Side-chain swaps in a minibinder against a phage-related integrase

The target is a phage-related integrase from Burkholderiales, possibly a single domain of the full protein. The binder is a helical minibinder of 68 residues.

Target sequence: MALMSTMCNYWIRWGLIKANPFVGMMQNKAEKDVRAIERHQVLRFYVWSLRQDQAYRTMGVAAMFCYLTGFRAAEVRPYHMGGLTDEGVKVIAAKRKKGEAQTVKLRHWSPRLRAVVERAKRDRQTESLFLFPNRKGQMYSKSGWASVWQDAMYAFIGARDPEIAKEQEVKKMREAAQRIANRINRPVKGGMETMLTKHPDYFSLQDIRPAAITTKLTNRDADAYDFAAHSNPSATHRHYDRRKVKTASATE

Starting binder: RRRRDDDDDDDDASWERRDRRFFRAEDALDDGDYARAARLVRRLRGRGDDDDFRDLYDLWLLPELLAA

Predicted complex (target, then binder):
């Protein structure tokens, strides 16, 4: 902790750390290990999802879309079909300063990005405004999306780890018992501690964007910083912020 | 290997063989063995109806194999 703080202070004085992709991730993971995941882990989950029914398949396709675009997890769940353009995929960046114009993020098509988007389109069972709709064609709620992600991860990991498969069965039984308890007005007692989120193969959708940024930095892509989308308020970044559209290629 | 007669997706044995092949492909990807994963998925790619497995092989696995 002290060493990390010293390094951050040093780099901030030289302006280097402001573009560092680690800034937001390290704080959120202070009590839990930061998941440094790689492309092959996202790809493995995607390949697994190709054999799944729509809900779990949607999670794998959304994960690969998140990797290829580098969009934030919060931008993937509600992704609107109107963001698909001839030039690529667009999203309006979340969270703007008061009074400033919204930033649009554009990712140029690649063969991989196009294939994933076309799969997401084909997987939709009904017409929808959203690229990743639920079975009714509506946007997933945050809790519904999180629940389906957790269930997909249980299935993905449980196929090879019997203790995770057992935990999923116990969790389902506790949830069923909780529904009965709620119906007869009895308080639910005790929580269930889970192994799922601690499993080495587990990752969340939020872990994917840092992996995508890392890949672009490792490949020395010239657009890596635009891909990451600036959040720094320095005078240099005000100069960049006059650009209303942030453009980058998809990751490989 | 032997010529397969598993053109019919409704055949239970065909579905089981496809599932086992995918399970092994996932293991190959976990090991970072794109060549083994490519060989396993290639036969699924040949089933005429599923562009997703064609795309997986053509866009993800084959380029990694050729780059090695």
């Amino acid at each position: 902790m002290a060493l990390m703080s010293t390094m951050c202070n040093y780099w901030i004085r030289w302006g280097l750390i402001k573009a560092n992709p680690f800034v937001g991730m390290m704080q959120n993971k202070a009590e839990k290990d930061v998941r440094a995941i790689e492309r092959h882990q996202v790809l493995r989950f995607y390949v697994w999802s190709l054999r799944q029914d729509q809900a779990y398949r949607t999670m794998g396709v959304a994960a690969m879309f998140c990797y290829l675009t580098g969009f934030r997890a919060a931008e993937v769940r509600p992704y609107h079909m109107g963001g698909l353009t001839d030039e690529g995929v667009k999203v309006i960046a979340a969270k703007r300063k008061k009074g400033e114009a919204q930033t649009v993020k554009l990712r140029h098509w690649s063969p991989r990005l196009r294939a994933v988007v076309e799969r997401a389109k084909r997987d939709r069972q009904t017409e929808s405004l959203f690229l990743f709709p639920n079975r009714k064609g509506q946007m997933y709620s945050k809790s519904g999306w999180a629940s389906v992600w957790q269930d997909a991860m249980y299935a993905f990991i449980g196929a090879r780890d019997p203790e995770i498969a057992k935990e999923q069965e116990v969790k389902k039984m506790r949830e069923a018992a909780q529904r009965i308890a709620n119906r007869i007005n009895r308080p639910v007692k005790g929580g269930m501690e889970t192994m799922l989120t601690k499993h080495p193969d587990y990752f969340s959708l939020q872990d994917i964007r840092p992996a995508a940024i890392t890949t672009k930095l490792t490949n020395r892509d010239a657009d890596a910083y635009d891909f990451a989308a600036h959040s720094n308020p320095s005078a240099t970044h005000r100069h960049y912020d006059r650009r209303k559209v942030k453009t980058a290629s998809a990751t490989e | 290997r032997r010529r397969r007669d598993d053109d019919d997706d409704d055949d239970d044995a065909s579905w089981e063989r496809r599932d086992r092949r995918f399970f092994r492909a996932e293991d190959a990807l976990d090991d970072g063995d794109y060549a083994r994963a490519a060989r396993l998925v290639r036969r699924l790619r040949g089933r005429g109806d599923d562009d997703d497995f064609r795309d997986l092989y053509d866009l993800w696995l084959l380029p990694e194999l050729l780059a090695a």

The site is mostly helical and rich in arginine. In the starting model, binder helix 2 faces target Arg44, Val47, Trp48, Arg51 and Arg160, while helix 4 reaches target Arg39, Leu43, Leu50 and the stretch from Pro111 to Arg122. All structures and binding effects here are computed, and none has been tested experimentally. Every swap is in the binder, and each step is compared with the reference, the best design up to that point.

Step 1. The variant p.Phe23Met/p.Glu26Leu/p.Leu56Tyr underperforms in silico and is dropped. In the reference, Phe23 rests against target Ala159 and Arg160, Glu26 forms salt bridges with target Arg51 and Arg160, and Leu56 touches target Val47. The variant cannot be placed reliably, so its contacts are unknown. Losing an acid among arginines is a plausible cost, but the three swaps cannot be separated.

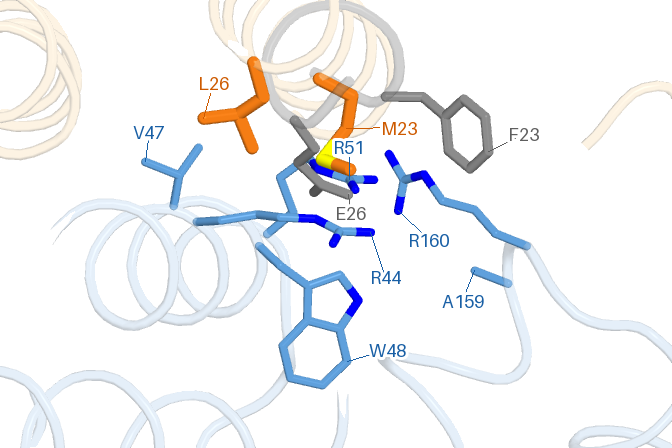
Swaps p.Glu26Leu and p.Phe23Met laid onto the earlier pose near target Arg44, Trp48, Arg51 and Arg160, with old side chains gray, new ones orange and target residues blue. Each close-up shows one of several predicted models, with close polar atoms joined by dashes; the text goes by what most predictions agree on, which may be fewer bonds.

Step 2. With p.Asp30Gly, the binder is predicted to bind more tightly, and this becomes the reference. Asp30, in helix 2, pairs with target Arg44 but also lies near the like charge of target Asp201. Glycine makes no stable contact, and the binder shifts: Trp15 meets target Arg51, Phe22 moves to target Leu43, and Phe23 leaves target Arg160 for Arg44. Relief of repulsion, or room to settle differently, may outweigh the lost salt bridge.

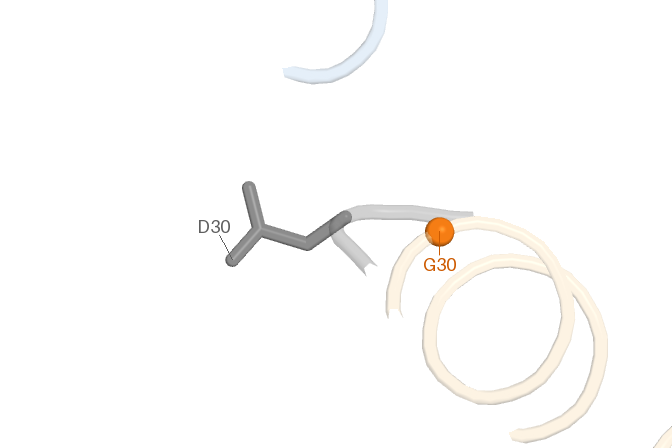
Swap p.Asp30Gly, with the old binder laid onto the new pose and no target residue close enough to draw.

Step 3. The predicted effect of p.Phe23Asp is large and positive, so it is carried forward. The phenylalanine lies against target Arg44 and Val47, whereas the aspartate forms salt bridges with target Arg51 and Arg160 and a backbone hydrogen bond with Arg160. The pose shifts again, returning Phe22 to target Arg51 and giving Glu26 a backbone hydrogen bond with target Arg44. A carboxylate appears to suit this cationic patch much better than a ring.

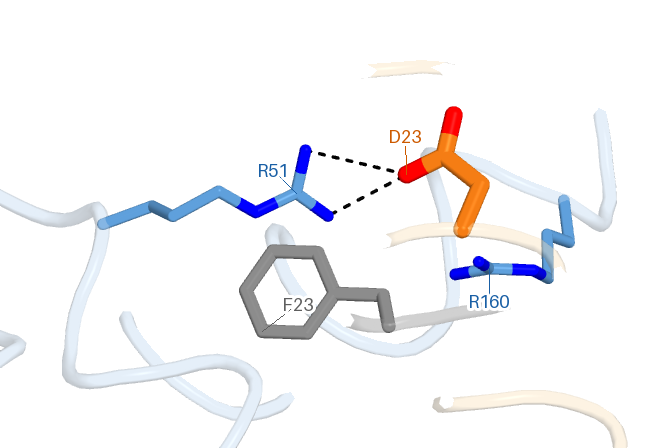
Swap p.Phe23Asp with target Arg51 and Arg160, the old binder laid onto the new pose.

Step 4. The combination p.Gly32Lys/p.Asp52Tyr/p.Leu56Val outperforms the reference in silico and replaces it. Loop residue Gly32 only grazes target His40, while lysine lies against it and pairs with target Glu38. In helix 4, Tyr52 gives up the aspartate's salt bridges to target Arg57, Arg119 and Arg122 and covers target Val47 and Leu50. Binder Asp51 and Asp55 take over Arg122 and Arg119, respectively, and Val56 keeps the leucine's contact with Val47. Added nonpolar contact with largely preserved charge pairing could explain the gain, though no single swap can be credited.

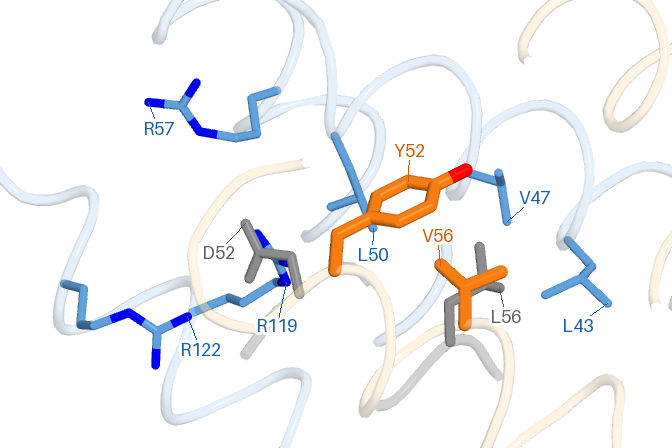
Swaps p.Asp52Tyr and p.Leu56Val among target Val47, Leu50, Arg57, Arg119 and Arg122.

Step 5. After p.Leu29Phe, the binder is predicted to bind far more weakly, and leucine stays. Both side chains sit against target Leu43, Arg44 and Val47. With the ring, however, binder Asp23 and Asp27 lose their polar bonds to target Arg160, and Tyr52 leaves target Val47. The bulkier, stiffer residue probably disturbs the fit of its neighbors.

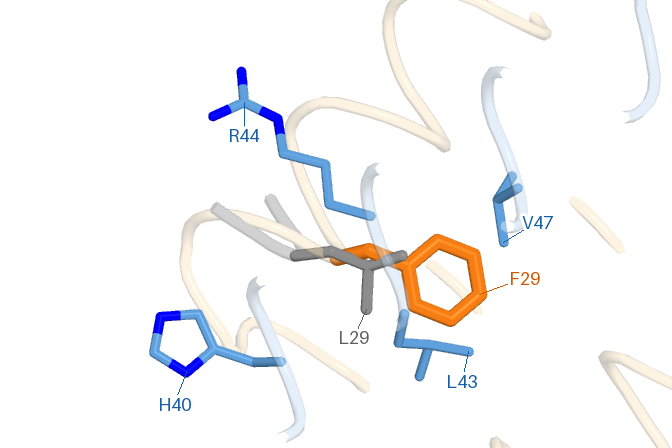
Swap p.Leu29Phe beside target His40, Leu43, Arg44 and Val47.

Step 6. The swap p.Glu26Asp has a negative predicted effect and is not kept. Glutamate reaches target Trp48 and forms a salt bridge with target Arg51. Aspartate, a methylene shorter, keeps the backbone hydrogen bond with target Arg44 but pairs with Arg44 and Arg160 instead, while binder Asp23 and Asp27 lose their bonds to Arg160. Reach seems to matter here as well as charge.

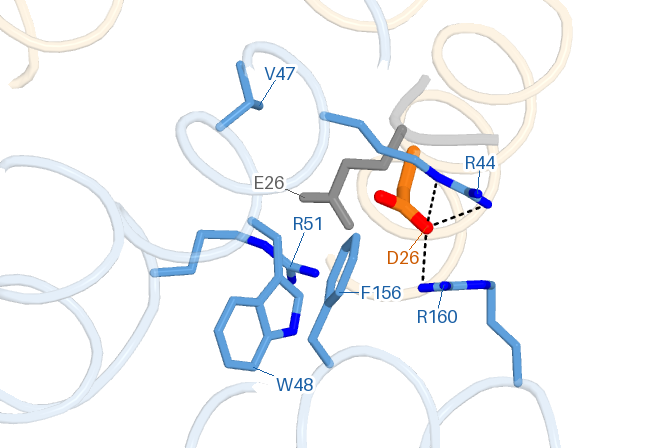
Swap p.Glu26Asp among target Arg44, Trp48, Arg51 and Arg160.

Step 7. The variant p.Asp27Gln/p.Gly30Tyr/p.Tyr34Asp underperforms in silico by a wide margin and is set aside. Gln27 offers a hydrogen bond to target Arg44 in place of salt bridges to Arg44 and Arg160. Tyr30 presses against target His40 and Arg44, which glycine only brushes. In helix 3, Asp34 loses the tyrosine's hydrogen bond to target Arg39. Binder Leu29 also slips off target Val47. Lost polar bonds and crowding are both candidates, and their shares are unknown.

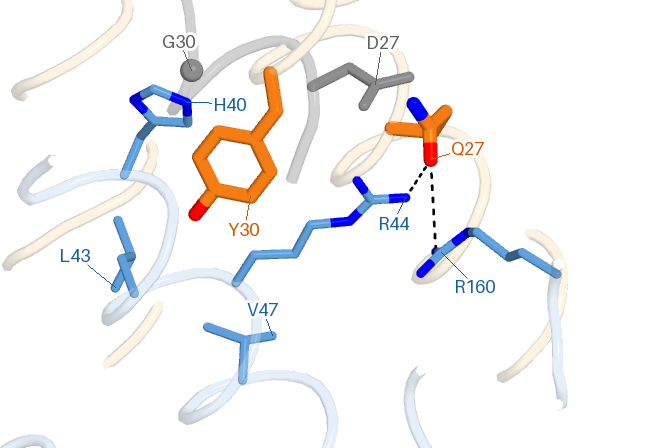
Swaps p.Gly30Tyr and p.Asp27Gln near target His40, Arg44 and Arg160.

Step 8. For p.Leu59Asn, the predicted effect is strongly negative, and the reference stands. Leu59, in helix 4, nestles against target Pro111 and Arg112 and makes a backbone hydrogen bond with the latter. The variant yields no trustworthy pose. A polar amide is probably a poor substitute against a proline ring and the aliphatic stem of an arginine.

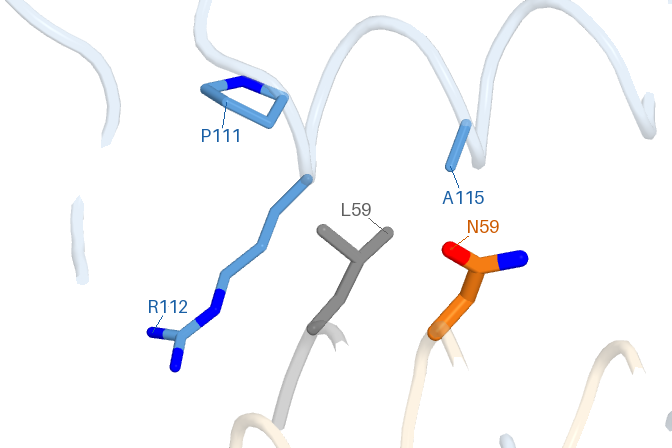
Swap p.Leu59Asn laid onto the earlier pose, with target Pro111, Arg112 and Ala115.

Step 9. The p.Tyr34Lys variant is predicted to bind much more weakly and is discarded. The hydrogen bond to target Arg39 disappears, and lysine finds no lasting partner. Helix 4 contacts also rearrange: Tyr52 and Val56 leave target Val47, and Asp51 loses target Arg122. Aspartate also makes no stable contact here in step 7, which suggests a need for tyrosine's shape or hydroxyl rather than for either charge.

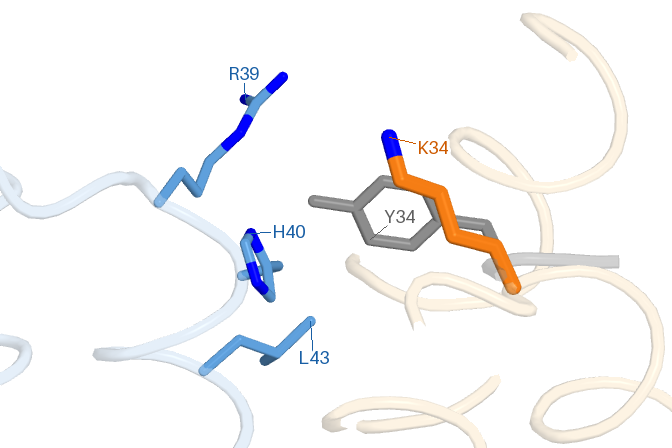
Swap p.Tyr34Lys near target Arg39, His40 and Leu43.

Step 10. With p.Arg54Lys, predicted binding is essentially unchanged, so arginine is retained. Arg54, in helix 4, lies close to the like charge of target Arg122, whereas lysine has no consistent target contact. The proximity apparently costs little, although both residues are positive and the swap does not test removing the charge.

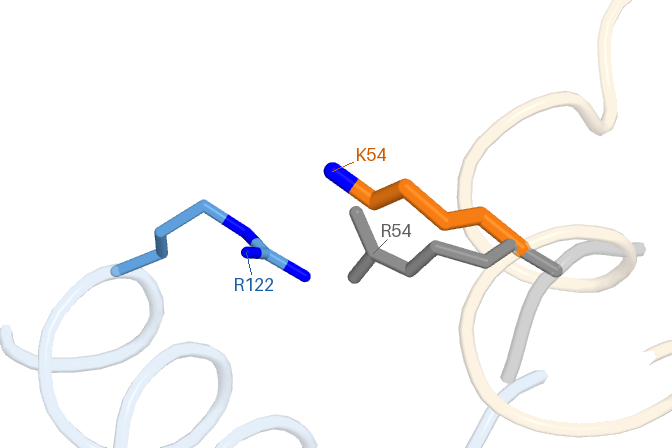
Swap p.Arg54Lys with target Arg122.

Step 11. The charge reversal p.Glu64Lys heavily underperforms in silico and is rejected. Glu64, in helix 4, forms a salt bridge with target Arg39, and the lysine variant has no dependable placement. Turning an attraction into a repulsion is the likely cause.

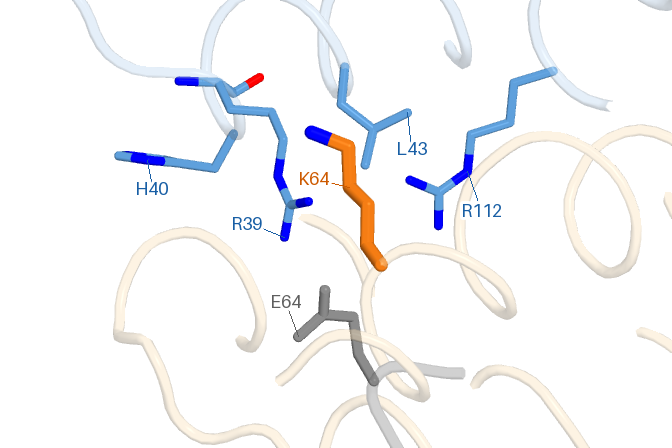
Swap p.Glu64Lys laid onto the earlier pose, near target Arg39, His40, Leu43 and Arg112.

Step 12. The predicted effect of p.Glu26Lys is strongly negative, leaving the reference in place. Glu26 bridges to target Arg51, touches Trp48 and bonds with Arg44. No reliable complex emerges with lysine, presumably because it removes the salt bridge and brings a positive charge between arginines.

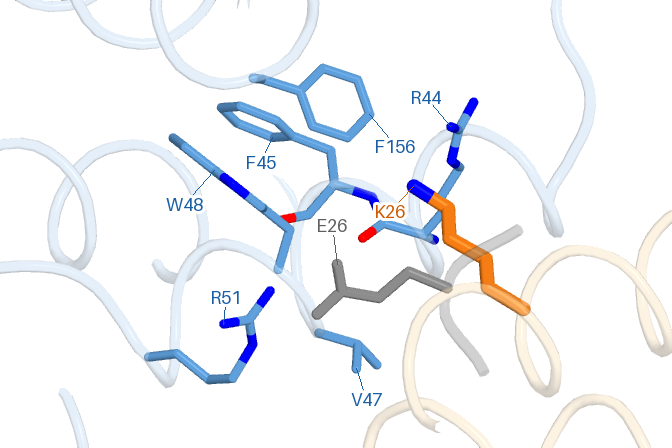
Swap p.Glu26Lys laid onto the earlier pose, among target Arg44, Val47, Trp48 and Arg51.

Step 13. With p.Glu26Tyr, the binder is predicted to bind far more weakly, and glutamate stays. Tyrosine preserves the backbone hydrogen bond with target Arg44 and lies against target Val47 and Trp48, but the salt bridge to target Arg51 is gone. Binder Tyr52 also loses target Val47, and Asp51 loses target Arg122. Aromatic contact does not seem to repay the missing charge pair.

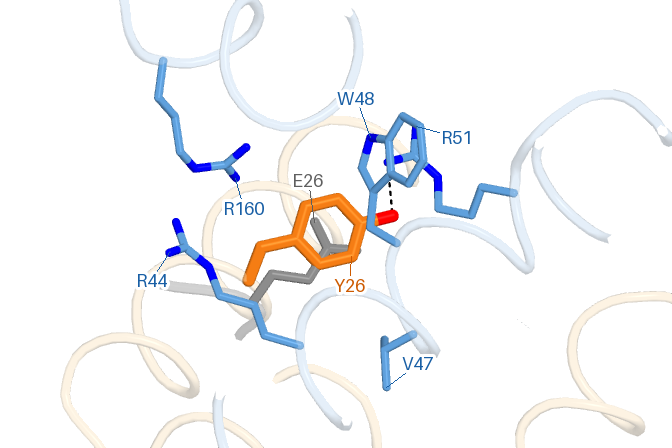
Swap p.Glu26Tyr beside target Arg44, Val47, Trp48 and Arg51.

Step 14. The swap p.Asp27Glu is about neutral in silico and is not adopted. Asp27 pairs with target Arg44 and Arg160, while the longer glutamate only skims Arg44. Binder Asp23 also loses its backbone hydrogen bond with Arg160. These bonds may therefore be dispensable, which argues against blaming their loss alone for steps 5 and 6.

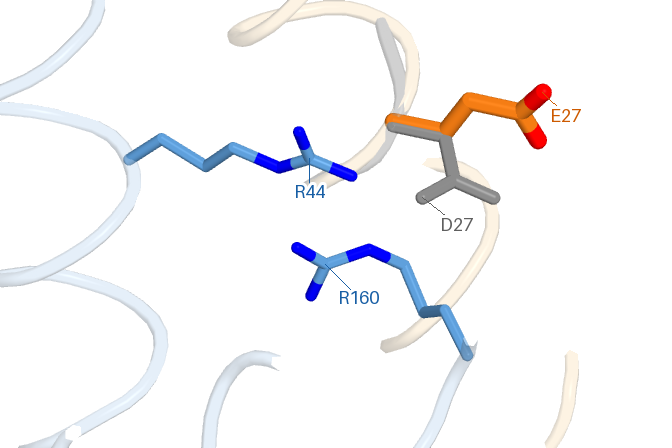
Swap p.Asp27Glu with target Arg44 and Arg160.

Step 15. The p.Asp23Asn variant underperforms in silico, so aspartate remains. Asparagine reduces the salt bridge with target Arg51 to a hydrogen bond and loses the backbone bond with target Arg160. Binder Tyr52 also leaves target Val47. Because the amide nearly matches the acid in size, the result points to charge, in agreement with step 3.

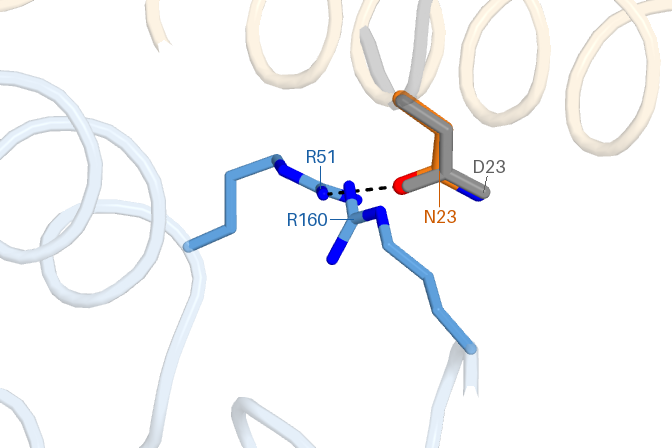
Swap p.Asp23Asn with target Arg51 and Arg160.

Step 16. For p.Glu26Phe, the predicted effect is negative, and the swap is dropped. The ring abandons the glutamate's contacts with target Trp48 and Arg51 to lie on target Leu43, Arg44 and Val47. The binder shifts, with Asp23 trading target Arg51 for Arg44 and Phe22 gaining target Val47. Every replacement tried alone at position 26 lacks the salt bridge to Arg51, which suggests a shared cause.

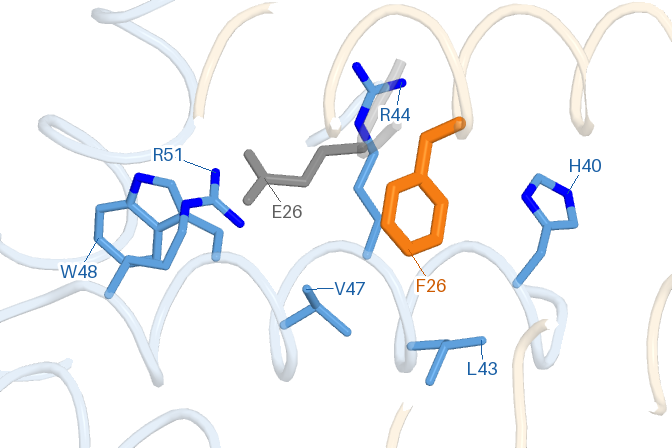
Swap p.Glu26Phe near target Leu43, Arg44, Val47, Trp48 and Arg51.

Step 17. The p.Phe22Arg variant outperforms in silico and becomes the reference. Like the phenylalanine, Arg22 lies against target Arg51, now bringing like charges together, and binder Asp19 gains a backbone hydrogen bond with that residue. Arginines can stack, and the nearby acids of helix 2 may offset the repulsion, but the contacts do not clearly explain the gain.

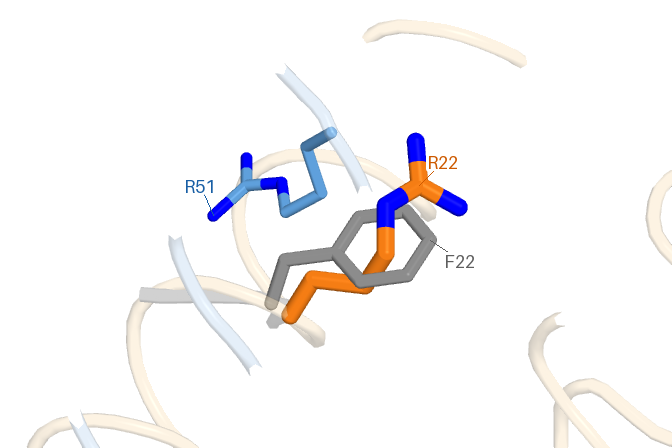
Swap p.Phe22Arg with target Arg51.

The best design carries p.Phe22Arg/p.Phe23Asp/p.Asp30Gly/p.Gly32Lys/p.Asp52Tyr/p.Leu56Val. It far outperforms the starting binder in silico, and its interface is modeled with confidence.

Final binder: RRRRDDDDDDDDASWERRDRRRDRAEDALGDKDYARAARLVRRLRGRGDDDYFRDVYDLWLLPELLAA

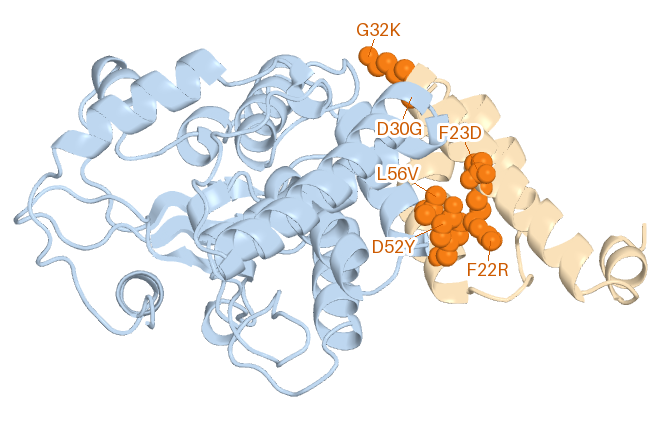
The whole final complex, with the target pale blue, the binder pale orange and side chains that differ from the start as orange spheres.

The predictions favor a binder that answers this target's arginines with well-placed acids. Binder Asp19, Asp23 and Glu26 converge on target Arg51, where position 23 appears to need the charge and position 26 both charge and length. Binder Arg22 is favored over phenylalanine alongside them. Glu64 pairs with target Arg39, and Asp51 and Asp55 with target Arg122 and Arg119. Position 27 accepts either acid, and position 54 either arginine or lysine.

Between the charges, the models favor fitted nonpolar side chains: binder Leu29 on target Leu43 and Val47, and Leu59 on target Pro111. Binder Trp60, never varied, contacts target Leu43, Met64 and Leu68. Lys32, Tyr52 and Val56 are supported as a set. Glycine is preferred to aspartate at 30, and tyrosine is worth keeping at 34, although it is not among the final model's contacts. The predictions argue against lysine at 26, 34 or 64, aromatic rings at 23, 26 or 29, and asparagine at 23 or 59.